# Designing an antibody against a putative Se/S carrier protein

An arginine on a β-strand marks the middle of this site, where both antibody chains meet. The target is a putative Se/S carrier protein-like domain-containing protein from Enterobacterales, and the binder is an antibody Fv. Every structure and binding outcome here is a computer prediction, not a measurement.

Target: MNIRYLFLFHTPLGAVLLKKALAQRQIMFRVFDAPRQLTAECGVAVSFNLPHDDCFQPFLNQDVSAVYRLDNESFPVLMWRDEQ

Starting design: VH: QVQLVESGGGVVRPGRSLRLSCAASGFTFSSYEMNWVRQAPGKGLEWVAYIYADGFLKYYRDSVKGRFTISRDDSKNTLYLQMNSLRTEDTAVYYCARLMRPDDPDDNSIYGMDVWGLGTTVTVSS VL: DIVMTQSPLSLSVTPGEPASISCRSSQSLLVTDDGNMFDWYLQKPGHSPQLLIYLASKRASGVPDRFSGSGSGTEYTLKISRVEAEDVGVYYCMQNLQMPDTFGQGTKLEIK

Predicted complex (target, then binder):
């Protein structure tokens, strides 16, 4: 069972670093405009799936601003936010 | 028998509105991401809008942002495209399409559009 | 936006002969070692588009094995080993790596 994540960033560098980390793990991704309902910062978001047993935390980097879990039946769930 | 059927097309003057519907059957509509794709007469395919399964995450091609709204009603198994301020360049056959989902629950791949509707024709002319 | 460029734009083939269609993307679509965010679609005359090949090389359900996709990065090829009359139509490549999704211009396949 896969879980869809949406990563948001302070700067485009965060997206570049995430794409590299995903590629190293053989994880496919899509690049979107960041939803304005969720951020006023970097205009790029990256979305990808992880198996249910896998954690998103290894994909965090200094420029990730927030992580949302996308649900089929509810609004995006905030999973993590950079406190700085 | 998985099926998508569009309706709501017609002939209208520039500046008017139309709402397209896409009725889904034969699959669990609420689990699928959906697209609208259009094709102007004699031209190629052009992506228009995207909606995630939750109905929250939506995206539009630049030329329709602010004029078109994609939405879904999972209780009616129906996808919608509200088209306001129509222009002559919006003249096209409009298709709805679902994004394919993997059969294997461990497959984390992202897929293309495996089922397309029959299309509905929108003509915008003075 | 990622630009998808097809060649040829038109192709006329004798039945039973092979055909080949190329597509070039303005950016690499390879996101993993073997994962290319790239599809081929066929639109037969008077019909809706149908998925032929996804992930550059995988045949969609019901697609005959005479169709094959190959390529990686910025260059992709669709091959038909023996063209049949039912293969007539317009073939489109598409990328779904970066929004907006974009299609090639189409390649019209006709029978001589």
């Amino acid at each position: 069972m896969n879980i869809r994540y949406l990563f948001l960033f302070h700067t485009p560098l965060g997206a570049v670093l995430l794409k590299k980390a995903l590629a190293q793990r053989q994880i496919m991704f899509r690049v979107f405009d960041a939803p304005r309902q969720l951020t006023a910062e970097c205009g790029v978001a990256v979305s990808f799936n992880l198996p249910h047993d896998d954690c998103f935390q290894p994909f965090l980097n200094q420029d990730v601003s927030a992580v949302y879990r996308l649900d089929n039946e509810s609004f995006p769930v905030l999973m993590w936010r950079d406190e700085q | 028998q998985v099926q998508l059927v569009e309706s709501g097309g017609g002939v209208v003057r520039p500046g008017r509105s139309l709402r397209l519907s896409c009725a889904a059957s034969g699959f669990t509509f609420s689990s699928y991401e959906m697209n609208w794709v259009r094709q102007a007469p004699g031209k190629g395919l052009e992506w228009v809008a995207y909606i995630y399964a939750d109905g929250f995450l939506k995206y539009y091609r630049d030329s329709v942002k602010g004029r078109f709204t994609i939405s879904r009603d999972d209780s009616k198994n129906t996808l919608y495209l509200q088209m306001n301020s129509l222009r002559t360049e919006d003249t096209a056959v409009y298709y709805c399409a679902r994004l394919m989902r993997p059969d294997d629950p461990d497959d984390n791949s992202i897929y293309g559009m495996d089922v397309w509707g029959l299309g509905t024709t929108v003509t915008v002319s003075s | 936006d990622i630009v998808m460029t097809q060649s040829p734009l038109s192709l006329s083939v004798t039945p039973g002969e092979p055909a080949s269609i190329s597509c070039r993307s303005s950016q690499s679509l390879l996101v993993t070692d073997d994962g290319n965010m790239f599809d081929w679609y066929l639109q037969k005359p008077g019909h809706s588009p149908q998925l032929l090949i996804y992930l550059a090389s995988k045949r969609a359900s019901g697609v005959p094995d005479r169709f094959s996709g190959s390529g990686s990065g910025t260059e992709y090829t669709l091959k038909i080993s023996r063209v049949e009359a039912e293969d007539v139509g317009v073939y489109y490549c598409m990328q779904n790596l970066q929004m907006p999704d974009t299609f090639g211009q189409g390649t019209k396949l006709e029978i001589k």

Numbering is sequential along each chain. Antibody residues are marked VH or VL, and unmarked residues belong to the target.

That arginine, Arg30, forms a salt bridge with VL Asp101, while Arg4 pairs with VH Glu33. VL contacts the stretch from Gln26 to Phe32, CDR-H2 reaches Leu70 and the loop after it, and CDR-H3 meets Asn2 and Asn49.

## Variant 1

What does VH E33K/I110L with VL Q98W do?

Result: Computed binding goes down sharply. No reliable pose emerges, so the new contacts are unknown. Lysine replaces the acidic partner of Arg4, making charge repulsion a plausible cause, though the other mutations alter residues that lay against Phe29, Arg30 and Val31.

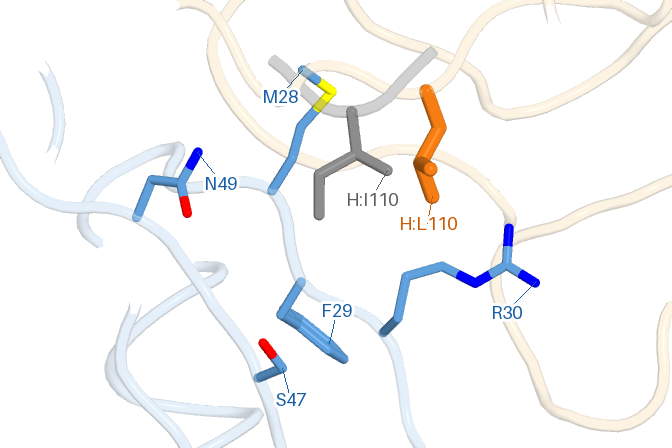
VH I110L near Phe29 and Arg30, with the old side chain gray, the new one orange and target residues blue. These views use one predicted model apiece and draw its polar contacts as dashes; a bond that most other predictions lack is treated as absent in the text.

## Variant 2

How does the starting design respond to VH Y52Q with VL D33Y?

Result: Predicted binding is about level, and neither mutation is kept. The glutamine only grazes Arg4 and Leu70, where the ring rested. VL Tyr33 trades hydrogen bonds to Gln26 for one to Asp54 and contact with Ile27 and Pro51. The pose shifts, and gains may offset losses.

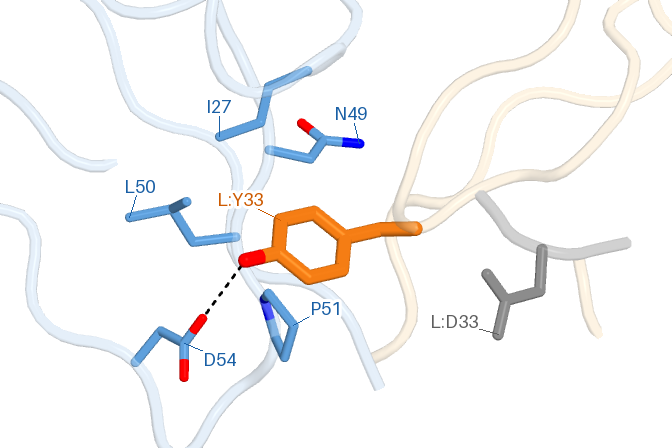
VL D33Y near Ile27, Pro51 and Asp54, with the old binder overlaid on the new pose.

## Variant 3

What follows from VH D54N alone, in CDR-H2?

Result: It is predicted to improve binding and is carried forward. Aspartate hardly engaged the target, whereas asparagine hydrogen-bonds to the backbone of Leu70 and Glu73 and rests against Glu73 and Ser74. The likely reason is that an amide can donate hydrogen bonds to backbone carbonyls, which a carboxylate cannot.

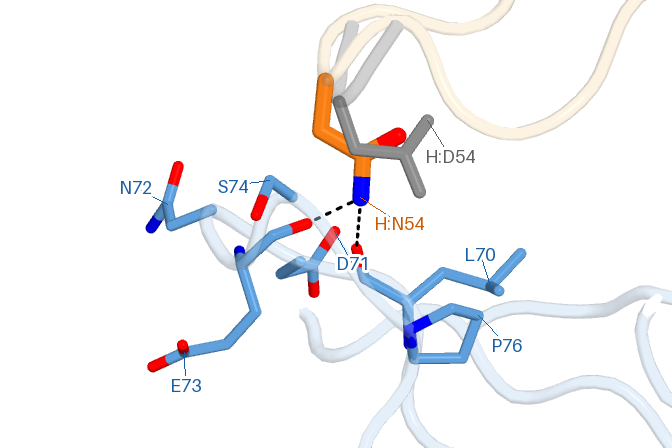
VH D54N beside Leu70, Glu73 and Ser74.

## Variant 4

How does VH L57Y/L99M/D107P compare with the best design so far?

Result: Computed binding falls steeply. VH Tyr57 keeps the leucine's contact with Pro35 but loses Leu70. Proline, which lacks a backbone NH, exchanges the hydrogen bond to Asn2 for one to Asn49, while VH position 99 still only brushes Arg30. Either loss could matter.

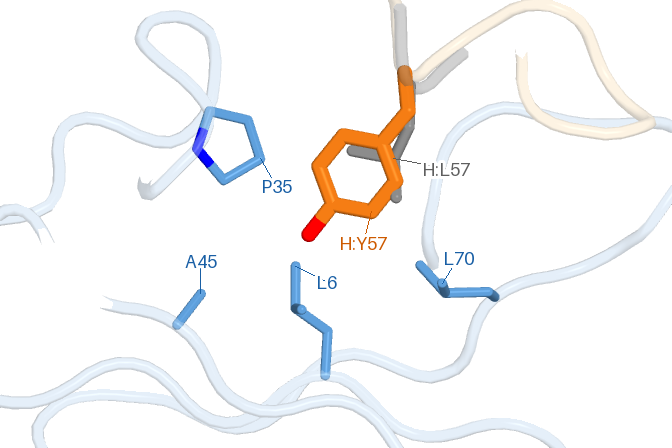
VH L57Y near Pro35 and Leu70.

## Variant 5

What happens when CDR-L1 takes VL T32S/D33E/M37N?

Result: The set is predicted to impair binding. Serine, lacking threonine's methyl group, keeps Gln26 but loses Ile27 and Met28. Glutamate gives up the hydrogen bonds to Gln26. Asparagine swaps contact with Met28 for a bond to the Phe29 backbone, apparently too little compensation.

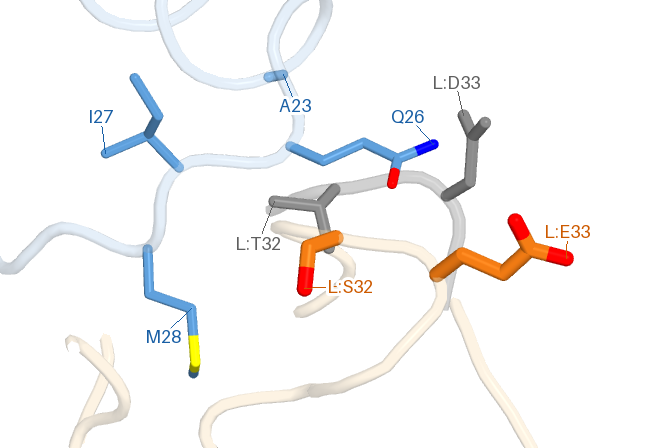
VL T32S/D33E beside Gln26, Ile27 and Met28.

## Variant 6

What is the effect of VL N36L/L97M?

Result: A large drop in computed binding follows. VL Met97 preserves the backbone pairing with Val31 but loses Phe29, whose ring may fit branched leucine better. VL position 36 has no stable target contact before or after, so any effect there is probably indirect.

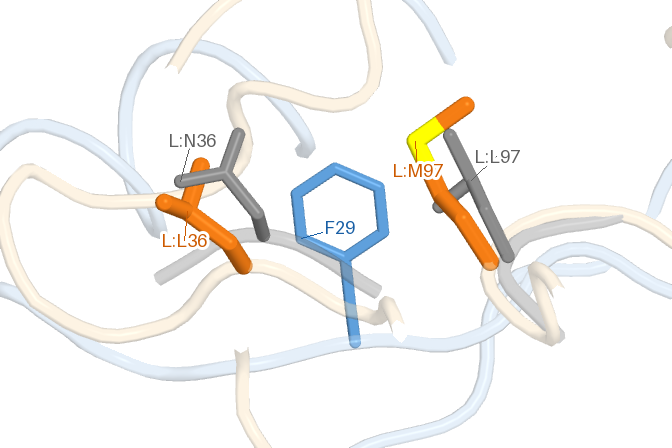
VL N36L/L97M shown with Phe29.

## Variant 7

How does VH N108T with VL F38L fare?

Result: Computed binding goes up, and both mutations are kept. In CDR-H3, asparagine met only Asn49, while threonine also reaches Leu50 and Pro51, and VH Ile110 gains Met28. Threonine's methyl group plausibly suits this nonpolar patch. VL position 38 makes no lasting target contact but could contribute indirectly.

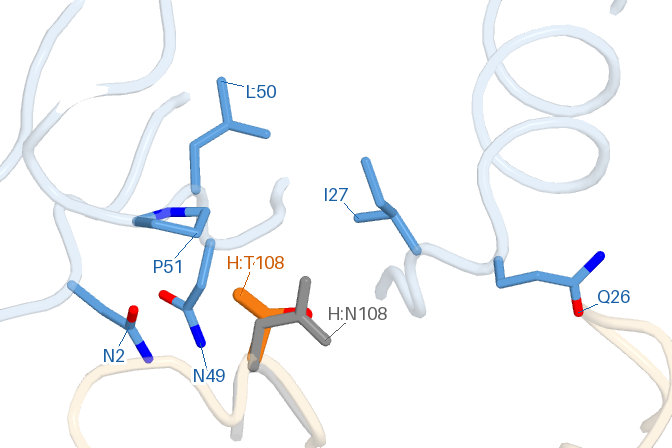
VH N108T beside Asn49, Leu50 and Pro51.

## Variant 8

What does VH L99V/T108N do to this design?

Result: Predicted binding weakens. Returning to asparagine gives up Leu50 and Pro51, while valine loses only a faint touch on Arg30. The reversion seems the likelier cause.

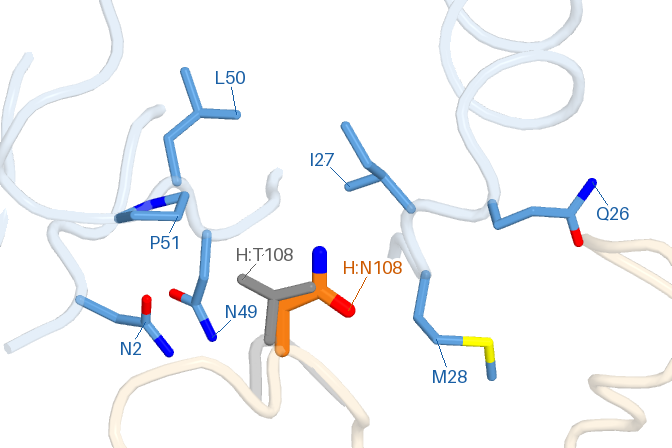
VH T108N near Asn49, Leu50 and Pro51.

## Variant 9

What comes of VH N54L/T108S with VL L55F?

Result: These mutations are predicted to impair binding greatly. VH Leu54 lies against Glu73 and Ser74, but its side chain cannot hydrogen-bond to their loop. The smaller serine keeps only Asn49, and VL Phe55 contacts Met28 as leucine did. The lost contacts point toward the VH mutations.

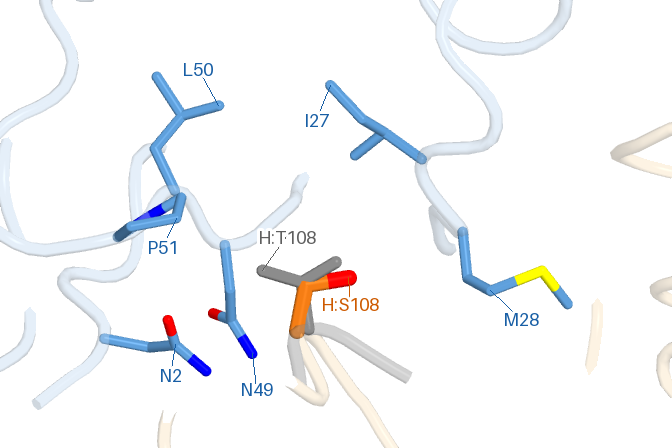
VH T108S near Asn49, Leu50 and Pro51.

## Variant 10

What does VH P105T alone do in CDR-H3?

Result: Computed binding goes far down. Proline merely skimmed Met1 and Asn2, and threonine makes no stable contact. Yet VH Asp107 loses its backbone bond to Asn2 and VH Thr108 loses Asn49 and Leu50, while VH Tyr111 gains Arg4 and Arg30. Proline's rigid ring probably holds the loop in shape.

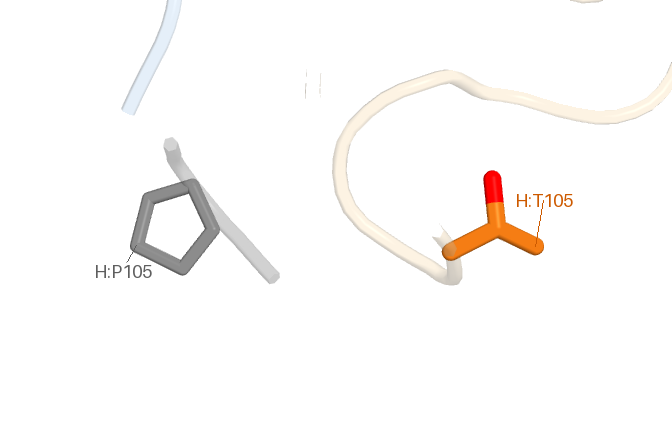
VH P105T, with the old binder overlaid on the new pose and no target residue near enough to draw.

## Variant 11

How does VH A53P/L99V with VL N96H compare?

Result: The combination is predicted to improve binding and becomes the best design so far. Proline rests on Asn72, which alanine no longer touched steadily. Neighbouring VH Asn54 gains hydrogen bonds to the Asn72 and Ser74 backbone while losing that to Glu73. Histidine retains the backbone bond to Arg30, and valine makes no stable contact. A stiffer CDR-H2 may explain the gain, but no mutation is isolated.

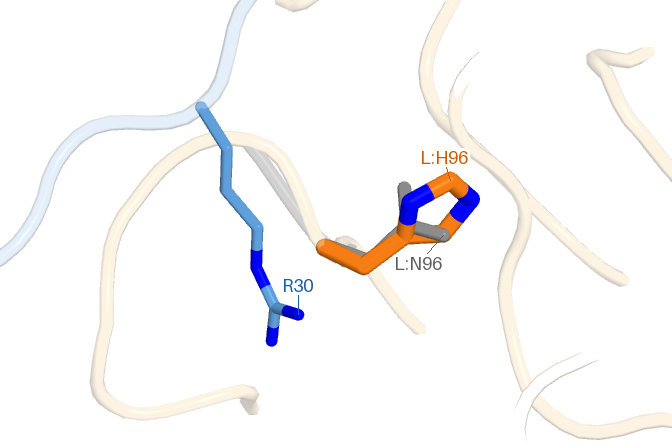
VL N96H beside Arg30.

## Variant 12

What follows from VH S31H/T108M with VL L97F?

Result: Predicted binding drops sharply. Methionine still covers Asn49, Leu50 and Pro51 but loses the backbone bond to Asn49. Phenylalanine likewise keeps Phe29 but loses the backbone pairing with Val31, and histidine stays marginal at Asn72. Bulkier side chains may push the backbones out of position.

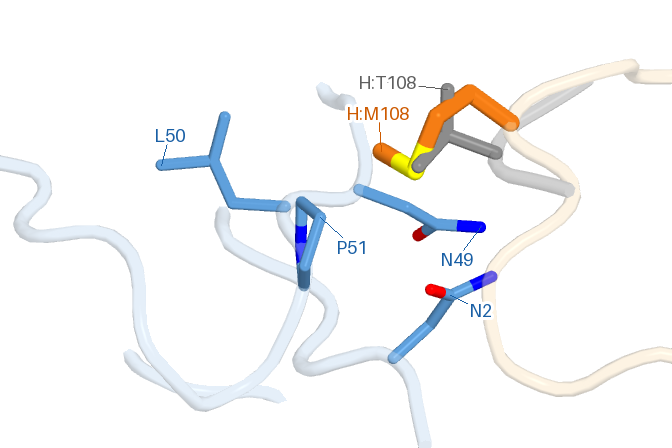
VH T108M near Asn49, Leu50 and Pro51.

## Variant 13

What is the effect of VH P53A/T108N with VL D33E?

Result: Computed binding goes down. Alanine loses Asn72. Asparagine and glutamate keep their backbone bonds to Asn49 and Gln26, respectively, but no longer fit closely against the target. This suggests that packing matters alongside hydrogen bonding.

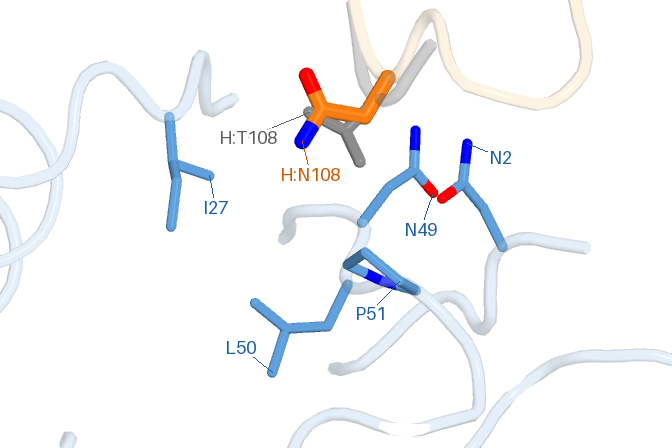
VH T108N with Asn2, Asn49, Leu50 and Pro51.

## Variant 14

How does VH Y52E/T108N with VL H96N fare?

Result: It is predicted to impair binding severely. Glutamate gains a salt bridge to Arg4 but gives up tyrosine's packing against Arg4 and Leu70. VH Asn108 scarcely reaches the target, while VL Asn96 keeps the bond to Arg30. The new charge pair apparently cannot repay these losses.

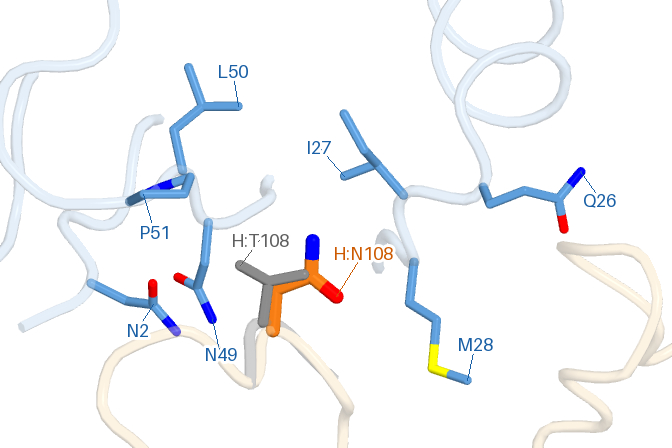
VH T108N near Asn2, Met28 and Asn49.

## Variant 15

What does VH Y50H with VL G35L do?

Result: The fall in computed binding is large. The smaller, more polar histidine loses tyrosine's contact with Phe32, and VH Tyr59 lets go of target Asp33. Leucine reaches Met28, but VL Thr32 loses it. Lost aromatic packing or a disturbed CDR-L1 could be responsible.

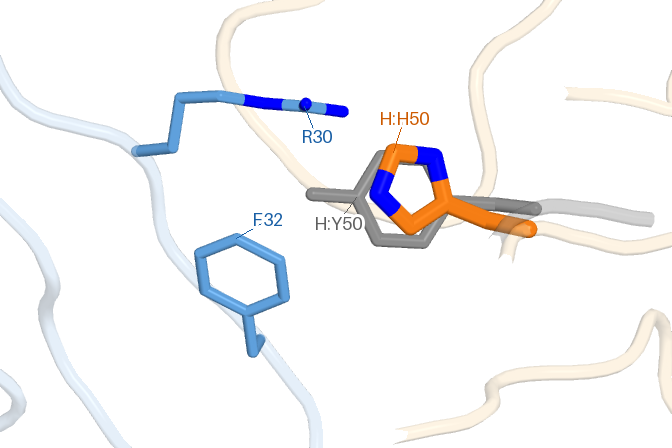
VH Y50H beside Arg30 and Phe32.

## What the predictions favor

Variant 11 is the overall best, with far better predicted binding than the start. It carries VH A53P/D54N/L99V/N108T and VL F38L/N96H.

Final design: VH: QVQLVESGGGVVRPGRSLRLSCAASGFTFSSYEMNWVRQAPGKGLEWVAYIYPNGFLKYYRDSVKGRFTISRDDSKNTLYLQMNSLRTEDTAVYYCARVMRPDDPDDTSIYGMDVWGLGTTVTVSS VL: DIVMTQSPLSLSVTPGEPASISCRSSQSLLVTDDGNMLDWYLQKPGHSPQLLIYLASKRASGVPDRFSGSGSGTEYTLKISRVEAEDVGVYYCMQHLQMPDTFGQGTKLEIK

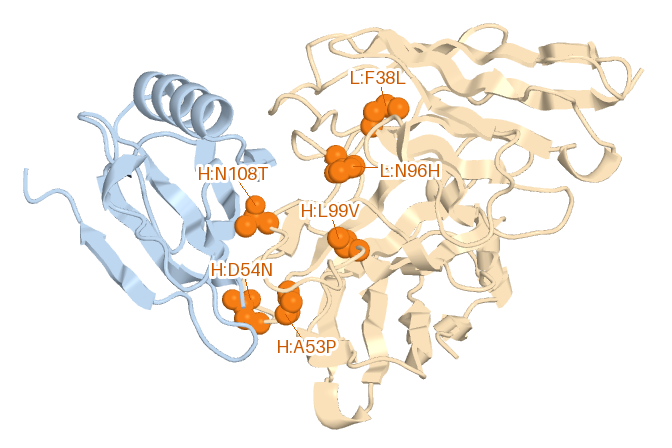
The final complex, with the target pale blue, the binder pale orange and side chains that differ from the start as orange spheres.

The clearest preferences, each tested alone, are for a hydrogen-bond-donating amide at VH 54, facing the backbone around Asn72, and for proline at VH 105. Combined mutations also suggest proline at VH 53 and compact, branched threonine at VH 108, against Asn49 to Pro51.

The favored design keeps acidic VH Glu33 and VL Asp101 opposite Arg4 and Arg30. Aromatic VH Tyr50 covers Phe32, and VH Tyr52 covers Arg4 and Leu70. Leucines at VH 57 and VL 97 meet Leu70 and Phe29, VL Thr32 and VL Asp33 hold Gln26, and CDR-L3 pairs with the Val31 backbone.

Although these warnings come from grouped mutations, the predictions argue against placing positive charge opposite Arg4, trading aromatic packing for a salt bridge, and adding bulk at VH 108 or VL 97.